Researcher: A glutamine stands out among the leucines of one helix in our target, an HTH domain-containing protein from the Terrabacteria group. The binder is a nanobody, numbered sequentially along its chain.

The target is MRGDRLLSILLQLQAGGRLTAPKLADRLEVSERTIHRDVEALSGAGVPVCAERGRGGRIALLDDVLFLYDRC

The starting nanobody is QVQLQESGGGLVQPGGSLRLSCAASGRTDSRSFWSWFRQAPGKEREFVAVANWRYRITFYADSVQGRFTVSRDDAKNTVYLQMNSLKPEDTAVYYCAITLPEATSIDSAYWGQGTQVTVSS

Modelled complex:
């Protein structure tokens, strides 16, 4: 698992809020497929990340306190 | 505005264990990510682990998965790296890092000065 890239995704989502896979891919200089794979890995590990389906779907970290409003 | 101090390094035989500590002074935030990195002589800095207990996140490099565990003592603003089943290839200077909520990359992290871990018979 590429922990460096997963950490970078987490930092981007925390600082920037809701981001699309294309935006993350551009910032991290990887493919959108790689971003989707990484988000799936985070979700599978139990990280509270949500993603709307599709290329324009937004990806976000869910805060325990605020998760009531962001059922992607 | 955060200072980190690692401690707990030393010499250990293969198969042994060590626990590293990373004590923070200054302001931290529950949204901060705590990371461990290491650097062996002549090599690039390598990711080891990252944790954030607010989001329930922990991740480990494949090379240490199952042998290393990150934990914290919330009352002391201190994070630990428990290293079990140590191997000669784990020999490195270990660094603790923290990224505050506004950081967008590890380049904005605050770093400790490192603690040496040597695994040799």
């Amino acid at each position: 698992m590429r922990g460096d890239r997963l950490l970078s995704i987490l930092l981007q989502l925390q600082a920037g809020g809701r981001l699309t896979a294309p935006k993350l891919a551009d910032r991290l200089e990887v493919s959108e497929r790689t971003i989707h794979r990484d988000v799936e890995a985070l979700s599978g590990a139990g990280v509270p990340v949500c993603a709307e389906r599709g290329r324009g779907g937004r990806i976000a970290l869910l805060d325990d306190v605020l998760f009531l409003y962001d059922r992607c | 505005q955060v200072q980190l101090q690692e401690s707990g390094g030393g010499l250990v035989q293969p198969g042994g264990s060590l626990r590293l500590s990373c004590a923070a002074s200054g302001r931290t935030d529950s949204r901060s990510f705590w990371s461990w990195f290491r650097q062996a002589p002549g090599k690039e800095r390598e990711f080891v682990a990252v944790a954030n207990w607010r989001y329930r996140i922990t991740f480990y490099a494949d090379s240490v998965q199952g042998r290393f565990t990150v934990s914290r003592d919330d009352a002391k603003n201190t994070v630990y790296l428990q290293m079990n089943s140590l191997k000669p290839e784990d020999t490195a200077v270990y660094y603790c890092a923290i990224t505050l909520p506004e950081a967008t990359s590890i380049d904005s992290a605050y770093w400790g000065q490192g603690t040496q871990v040597t695994v040799s018979s």

How do they meet?

Modeller: That glutamine is Gln14, which hydrogen-bonds to the nanobody's Tyr55 and to the backbone of its Arg31. Beside it lies a hydrophobic surface formed by the target's Leu6, Leu7, Leu10, Leu11 and Val47, with acidic Asp4, Asp63 and Asp64 at the margins. All the structures and binding changes we discuss are computed, with none measured. Each design is compared with its parent, the best one so far.

Researcher: Is it true that F59L, in CDR2, would leave binding unaffected?

Modeller: No, binding is predicted to rise. Phe59 lies against the target's Leu6 and Ala45, whereas Leu59 meets Leu42 and Val47. A branched aliphatic side chain probably fits this hydrophobic patch better than a flat ring. This design becomes the parent.

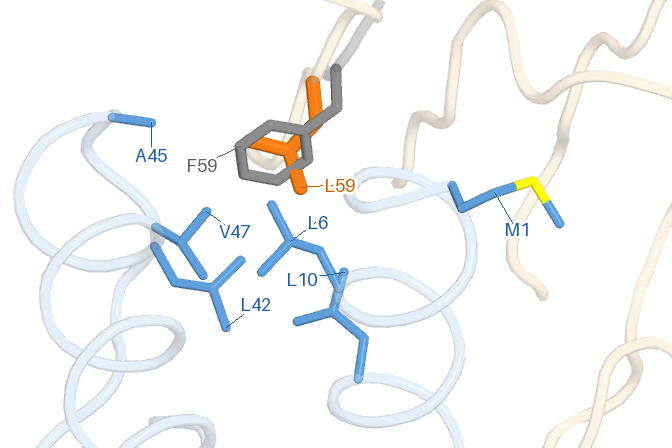
F59L near Leu6, Leu42, Ala45 and Val47, with the old side chain gray, the new one orange and target residues blue. Throughout, dashed lines are the polar contacts of just the one model drawn; the discussion ignores those that don't recur across predictions.

Researcher: Would S35A, in CDR1, strengthen the grip?

Modeller: No, predicted binding stays roughly where it was. Ser35 only grazes the target's Leu7, and alanine has no lasting contact, so the hydroxyl seems to contribute little. The binder's Thr104 trades its backbone hydrogen bond to the target's Gln12 for simple packing. The parent stands.

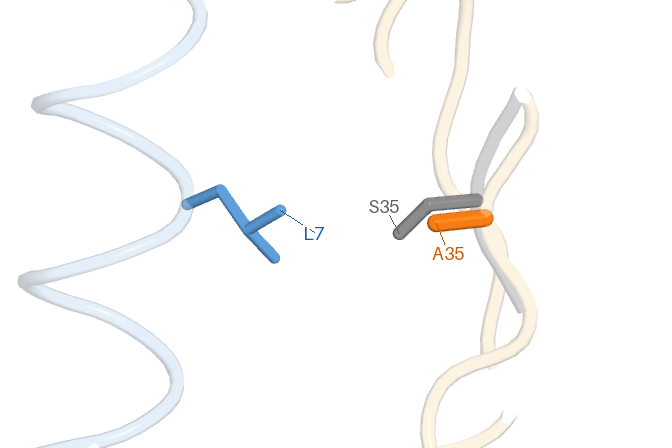
S35A beside the target's Leu7.

Researcher: Tighter or looser after Y55D, in CDR2?

Modeller: Looser, by prediction. Tyr55 hydrogen-bonds to the target's Gln14 and rests against Leu61 and Asp63. The short aspartate gives all that up and just brushes Pro48, while the binder's Arg54 loses its salt bridge to Asp63. Lost reach and a negative charge near an acidic loop are both plausible causes. Tyr55 stays.

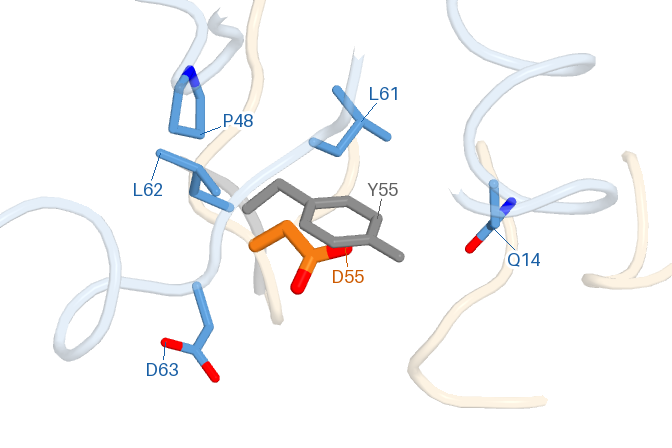
Y55D with the target's Gln14, Pro48, Leu61 and Asp63.

Researcher: Is I106R, in CDR3, predicted to make the better binder?

Modeller: No, it is predicted to be far worse. Ile106 lightly touches the target's Leu7 and Leu11. Arginine forms a salt bridge with Asp4, but that may not repay the cost of putting a charge beside those leucines. The binder's Tyr55 also loses its hydrogen bond to Gln14, although Asn52 gains one. We keep isoleucine.

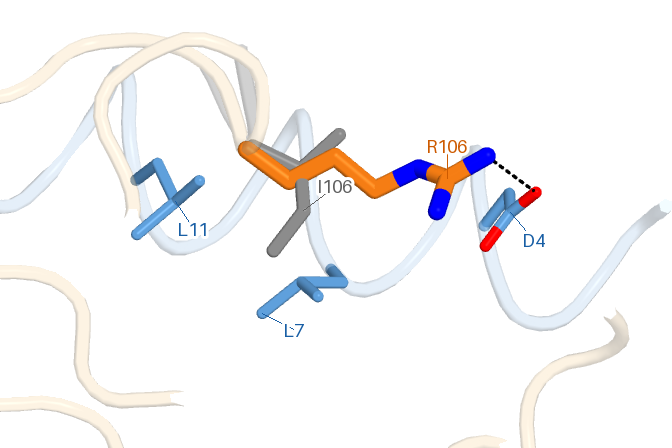
I106R near the target's Asp4, Leu7 and Leu11.

Researcher: Is the L59G design a stronger or weaker binder than the parent?

Modeller: Much weaker, in the prediction. Glycine removes the side chain that meets the target's Leu42 and Val47, and no reliable bound arrangement emerges, so I can't describe new contacts. It presumably leaves that patch unfilled and makes the backbone more flexible. Leucine stays.

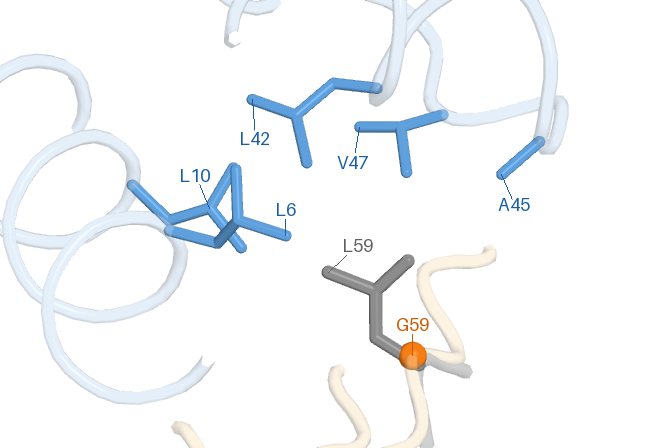
L59G facing the target's Leu6, Leu42 and Val47.

Researcher: Can L59R out-bind the parent?

Modeller: No, it is predicted to fall far short. Arg59 contacts the target's Leu6 and Ala45 in place of Leu42 and Val47. Its long stem can lie along a nonpolar surface, but its charged tip finds no partner, which probably makes it costly to bury. The parent is unchanged.

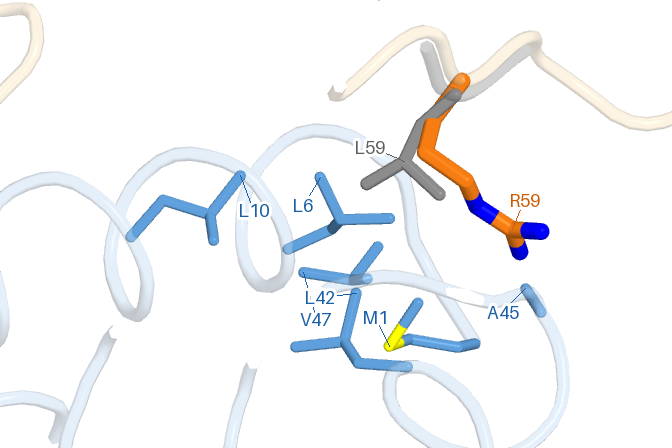
L59R among the target's Leu6, Leu42, Ala45 and Val47.

Researcher: Is it true that R31K/L59F, in CDR1 and CDR2, would leave binding unaffected?

Modeller: No, binding is expected to drop. Lys31 preserves the backbone hydrogen bond to the target's Gln14, while Phe59 returns to Leu6 and Ala45, leaving Leu42 and Val47. The earlier comparison of phenylalanine with leucine makes position 59 the likely cause, though the lysine's own effect is unknown. Neither mutation is kept.

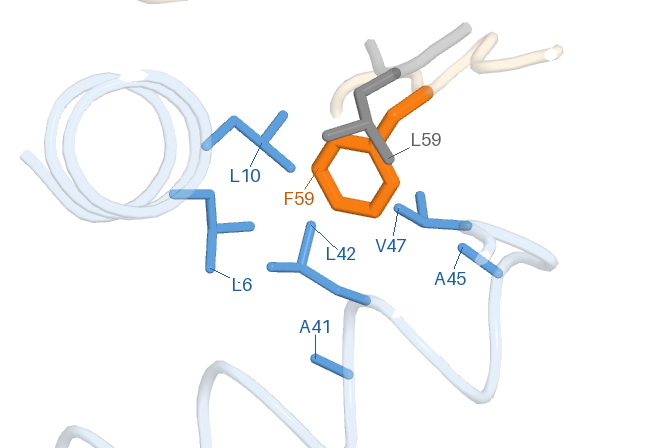
L59F with the target's Leu6, Leu42, Ala45 and Val47.

Researcher: Would Y55W/L59D strengthen the grip?

Modeller: No, it greatly weakens the predicted grip, and the complex is too uncertain to read contacts from. Tryptophan lacks the hydroxyl of Tyr55, a hydrogen-bond partner of the target's Gln14, and aspartate puts a charge where Leu59 meets Leu42 and Val47. The arginine result makes me suspect that charge, but the two mutations can't be separated. Both are dropped.

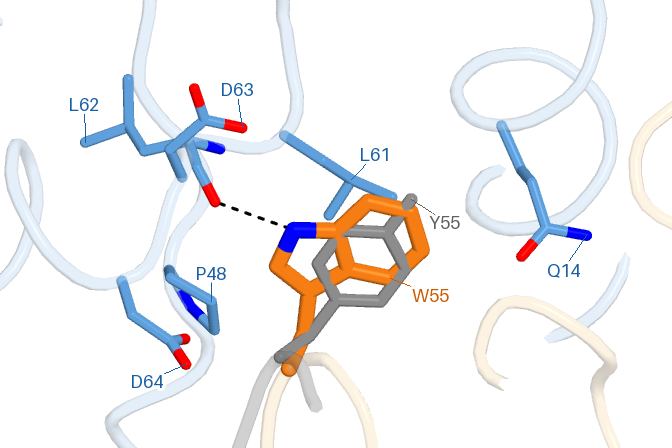
Y55W near the target's Gln14, Leu61 and Asp63.

Researcher: Tighter or looser after R31F?

Modeller: Neither, really, as modelled. Position 31 bonds to the target's Gln14 through its backbone, which phenylalanine does just as arginine did. That probably explains why such a different side chain is tolerated. Elsewhere, the binder's Tyr55 loses its bond to Gln14, and its Asp62 gains a salt bridge to the target's Arg2. Arg31 remains.

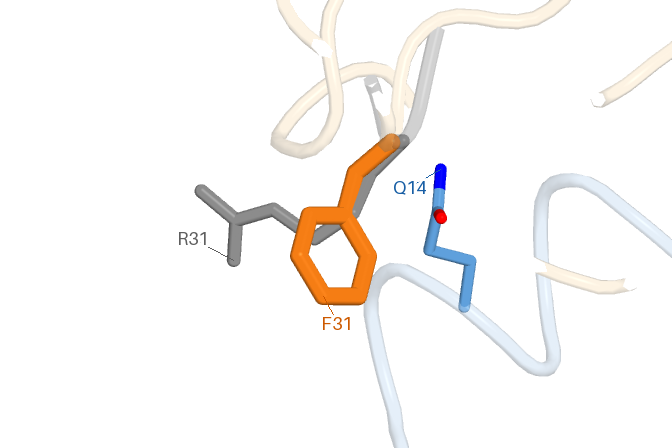
R31F beside the target's Gln14.

Researcher: Is F33L, in CDR1, predicted to make the better binder?

Modeller: No, predicted binding is much worse. Like Phe33, leucine touches the target's Leu10, Leu11 and Gln14, and it even adds a backbone hydrogen bond to Gln14. But the binder's Arg31 and Tyr55 both lose their bonds to that glutamine, while Leu100 gains one. I infer that the broad ring fills this spot better and supports the arrangement around Gln14. Phenylalanine stays.

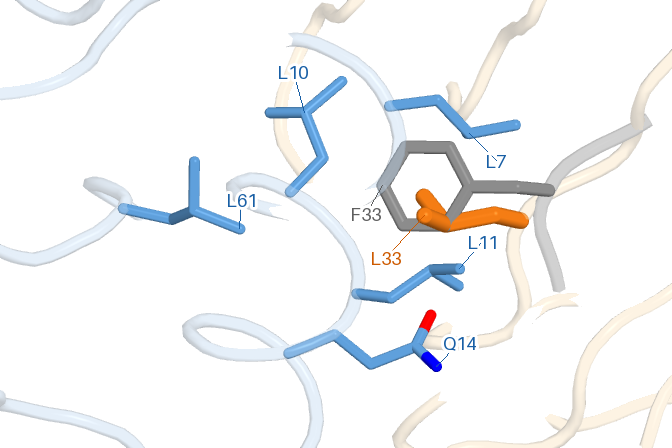
F33L against the target's Leu10, Leu11 and Gln14.

Researcher: Is the E102Y design, changed in CDR3, stronger or weaker than the parent?

Modeller: Neither, it is predicted to be about on par. Glu102 hardly reaches the target's Ala15, whereas tyrosine lies against Ala15 and Gln14 and makes a backbone hydrogen bond to Gln14. The binder's Thr104 loses its bond to the target's Gln12, however, so gains and losses may cancel. We stay with the parent.

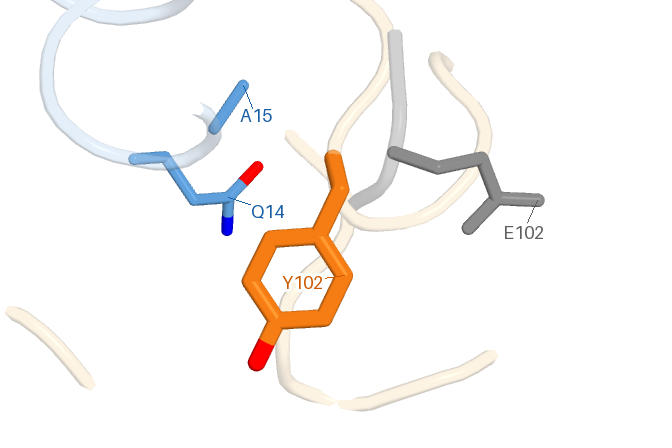
E102Y near the target's Gln14 and Ala15.

Researcher: Can Y55R out-bind the parent?

Modeller: Yes, the prediction is that it can. Arginine keeps tyrosine's hydrogen bond to the target's Gln14 and its contact with Leu61, though not the one with Asp63. The binder's Asn52 now bonds to Gln14 too. Unlike aspartate, arginine has the length to span this site, and its positive charge may suit the nearby acidic loop, although it forms no salt bridge in this model. The parent now carries F59L/Y55R.

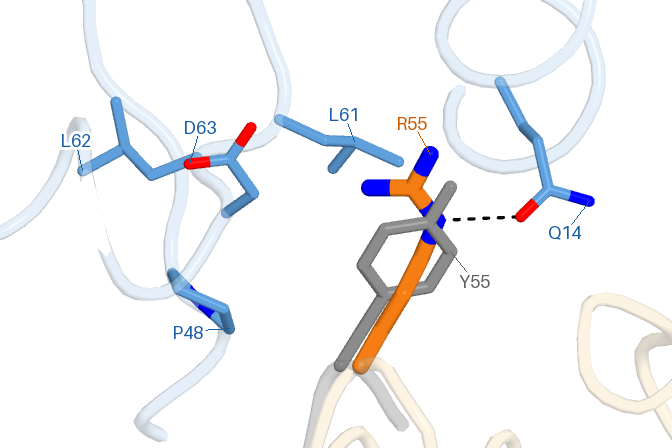
Y55R with the target's Gln14, Leu61 and Asp63.

Researcher: Is it true that P101W, in CDR3, would leave binding unaffected?

Modeller: No, computed binding drops. Tryptophan, like proline, only skims the target's Gln14 and Ala15, so its bulk adds little contact. The binder's Asn52 loses its hydrogen bond to Gln14, perhaps because the large ring disturbs its surroundings, but the contacts don't settle the cause. Pro101 is retained.

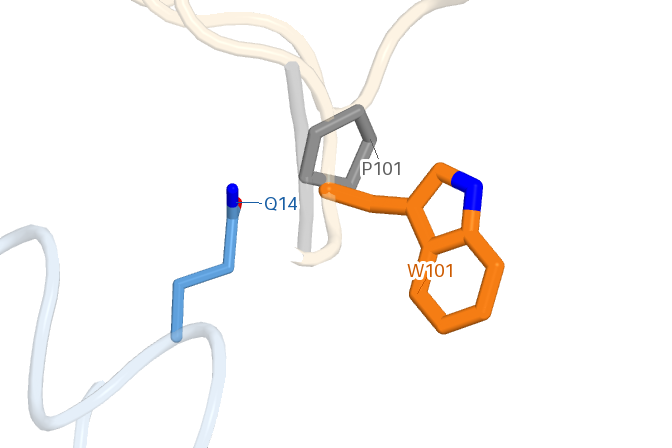
P101W beside the target's Gln14.

Researcher: Would I57A, in CDR2, strengthen the grip?

Modeller: No, the modelled grip weakens. Ile57 spans the target's Leu10, Val47 and Pro48, while alanine reaches only Val47. The binder's Asn52 again loses its bond to Gln14. Trimming the side chain probably leaves a hydrophobic gap, so isoleucine stays.

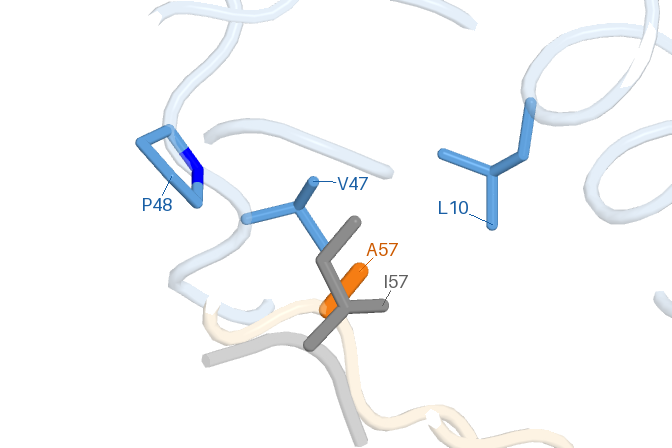
I57A facing the target's Leu10, Val47 and Pro48.

Researcher: Tighter or looser after T99Q, in CDR3?

Modeller: Neither, according to the prediction. Threonine and glutamine both rest against the target's Leu11. The longer side chain seems to fit, but its amide gains no hydrogen bond to the target, and a leucine side chain offers none. The parent keeps Thr99.

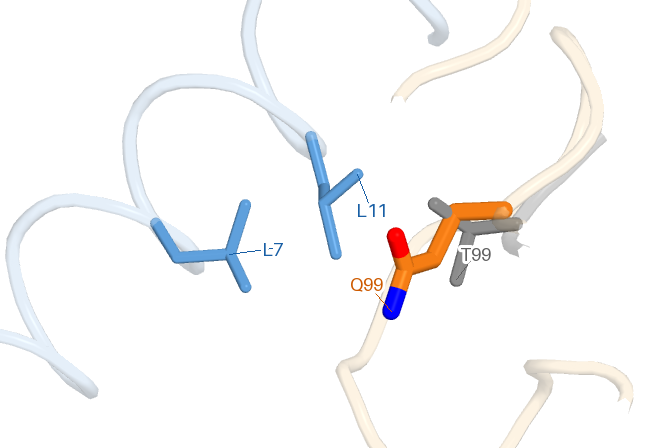
T99Q near the target's Leu7 and Leu11.

Researcher: Is N52Q/T99L, in CDR2 and CDR3, predicted to make the better binder?

Modeller: Yes, it is predicted to be better. Gln52 keeps asparagine's hydrogen bond to the target's Gln14, and Leu99 keeps threonine's contact with Leu11. The binder's Arg55 shifts its packing from Gln14 to Pro48 and gains a hydrogen bond to the backbone of the target's Leu62. Leucine is a natural partner for Leu11, and the longer amide may let Arg55 settle differently, but neither mutation appears alone, so the credit belongs to the pair. Both join the parent.

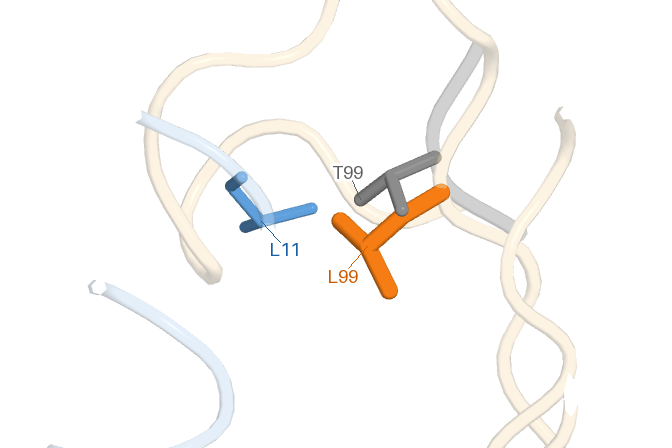
T99L against the target's Leu11.

Researcher: Is the P101S design stronger or weaker than the parent?

Modeller: Neither, their predicted binding is comparable. Proline grazes the target's Gln14 and Ala15, and serine only Gln14. Proline's rigidity therefore seems dispensable, which suggests that tryptophan's problem was its bulk. The parent stands.

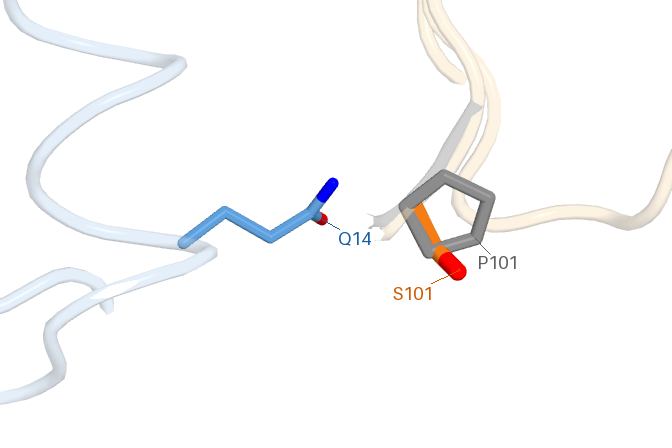
P101S beside the target's Gln14.

Researcher: Which design is best overall?

Modeller: The one carrying N52Q/Y55R/F59L/T99L. It is predicted to bind far better than the starting nanobody, and its interface is modelled with confidence.

Its sequence is QVQLQESGGGLVQPGGSLRLSCAASGRTDSRSFWSWFRQAPGKEREFVAVAQWRRRITLYADSVQGRFTVSRDDAKNTVYLQMNSLKPEDTAVYYCAILLPEATSIDSAYWGQGTQVTVSS

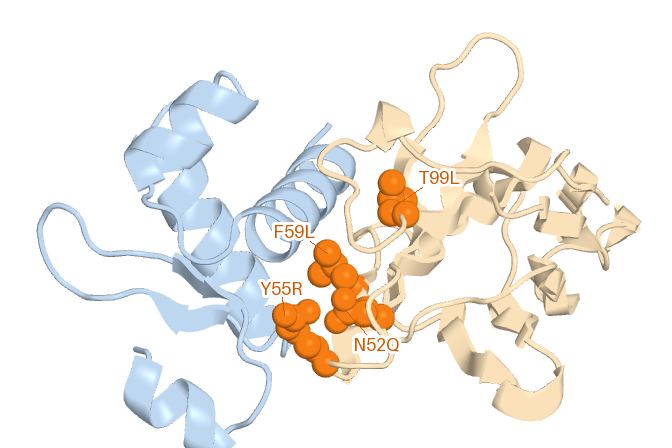
The final complex, with the target pale blue, the binder pale orange and the side chains changed by N52Q/Y55R/F59L/T99L as orange spheres.

Researcher: So what does this target want from a binder?

Modeller: The predictions favor well-fitted nonpolar side chains over its hydrophobic surface. That means an aromatic Phe33 against the target's Leu10 and Leu11, Ile57 across Leu10, Val47 and Pro48, and Leu59 against Leu6 and Leu42. The binder's Phe37, Phe47, Val50 and Ile106 cover the target's Leu7, and Leu99, favored together with Gln52, meets Leu11.

They also favor hydrogen bonds around the target's Gln14, supplied by Gln52, Arg55 and the backbone at position 31. Position 55 does best with a long, positive side chain, which in the final model also forms a salt bridge with the target's Asp63.

They argue against charge at binder positions 59 and 106, aspartate at 55, tryptophan at 101, and shrinking 33, 57 or 59 from the final residues. Positions 31, 35 and 102 tolerate a change without predicted gain. A new salt bridge or hydrogen bond is not enough by itself, since what matters is how the rest of the interface fares around it.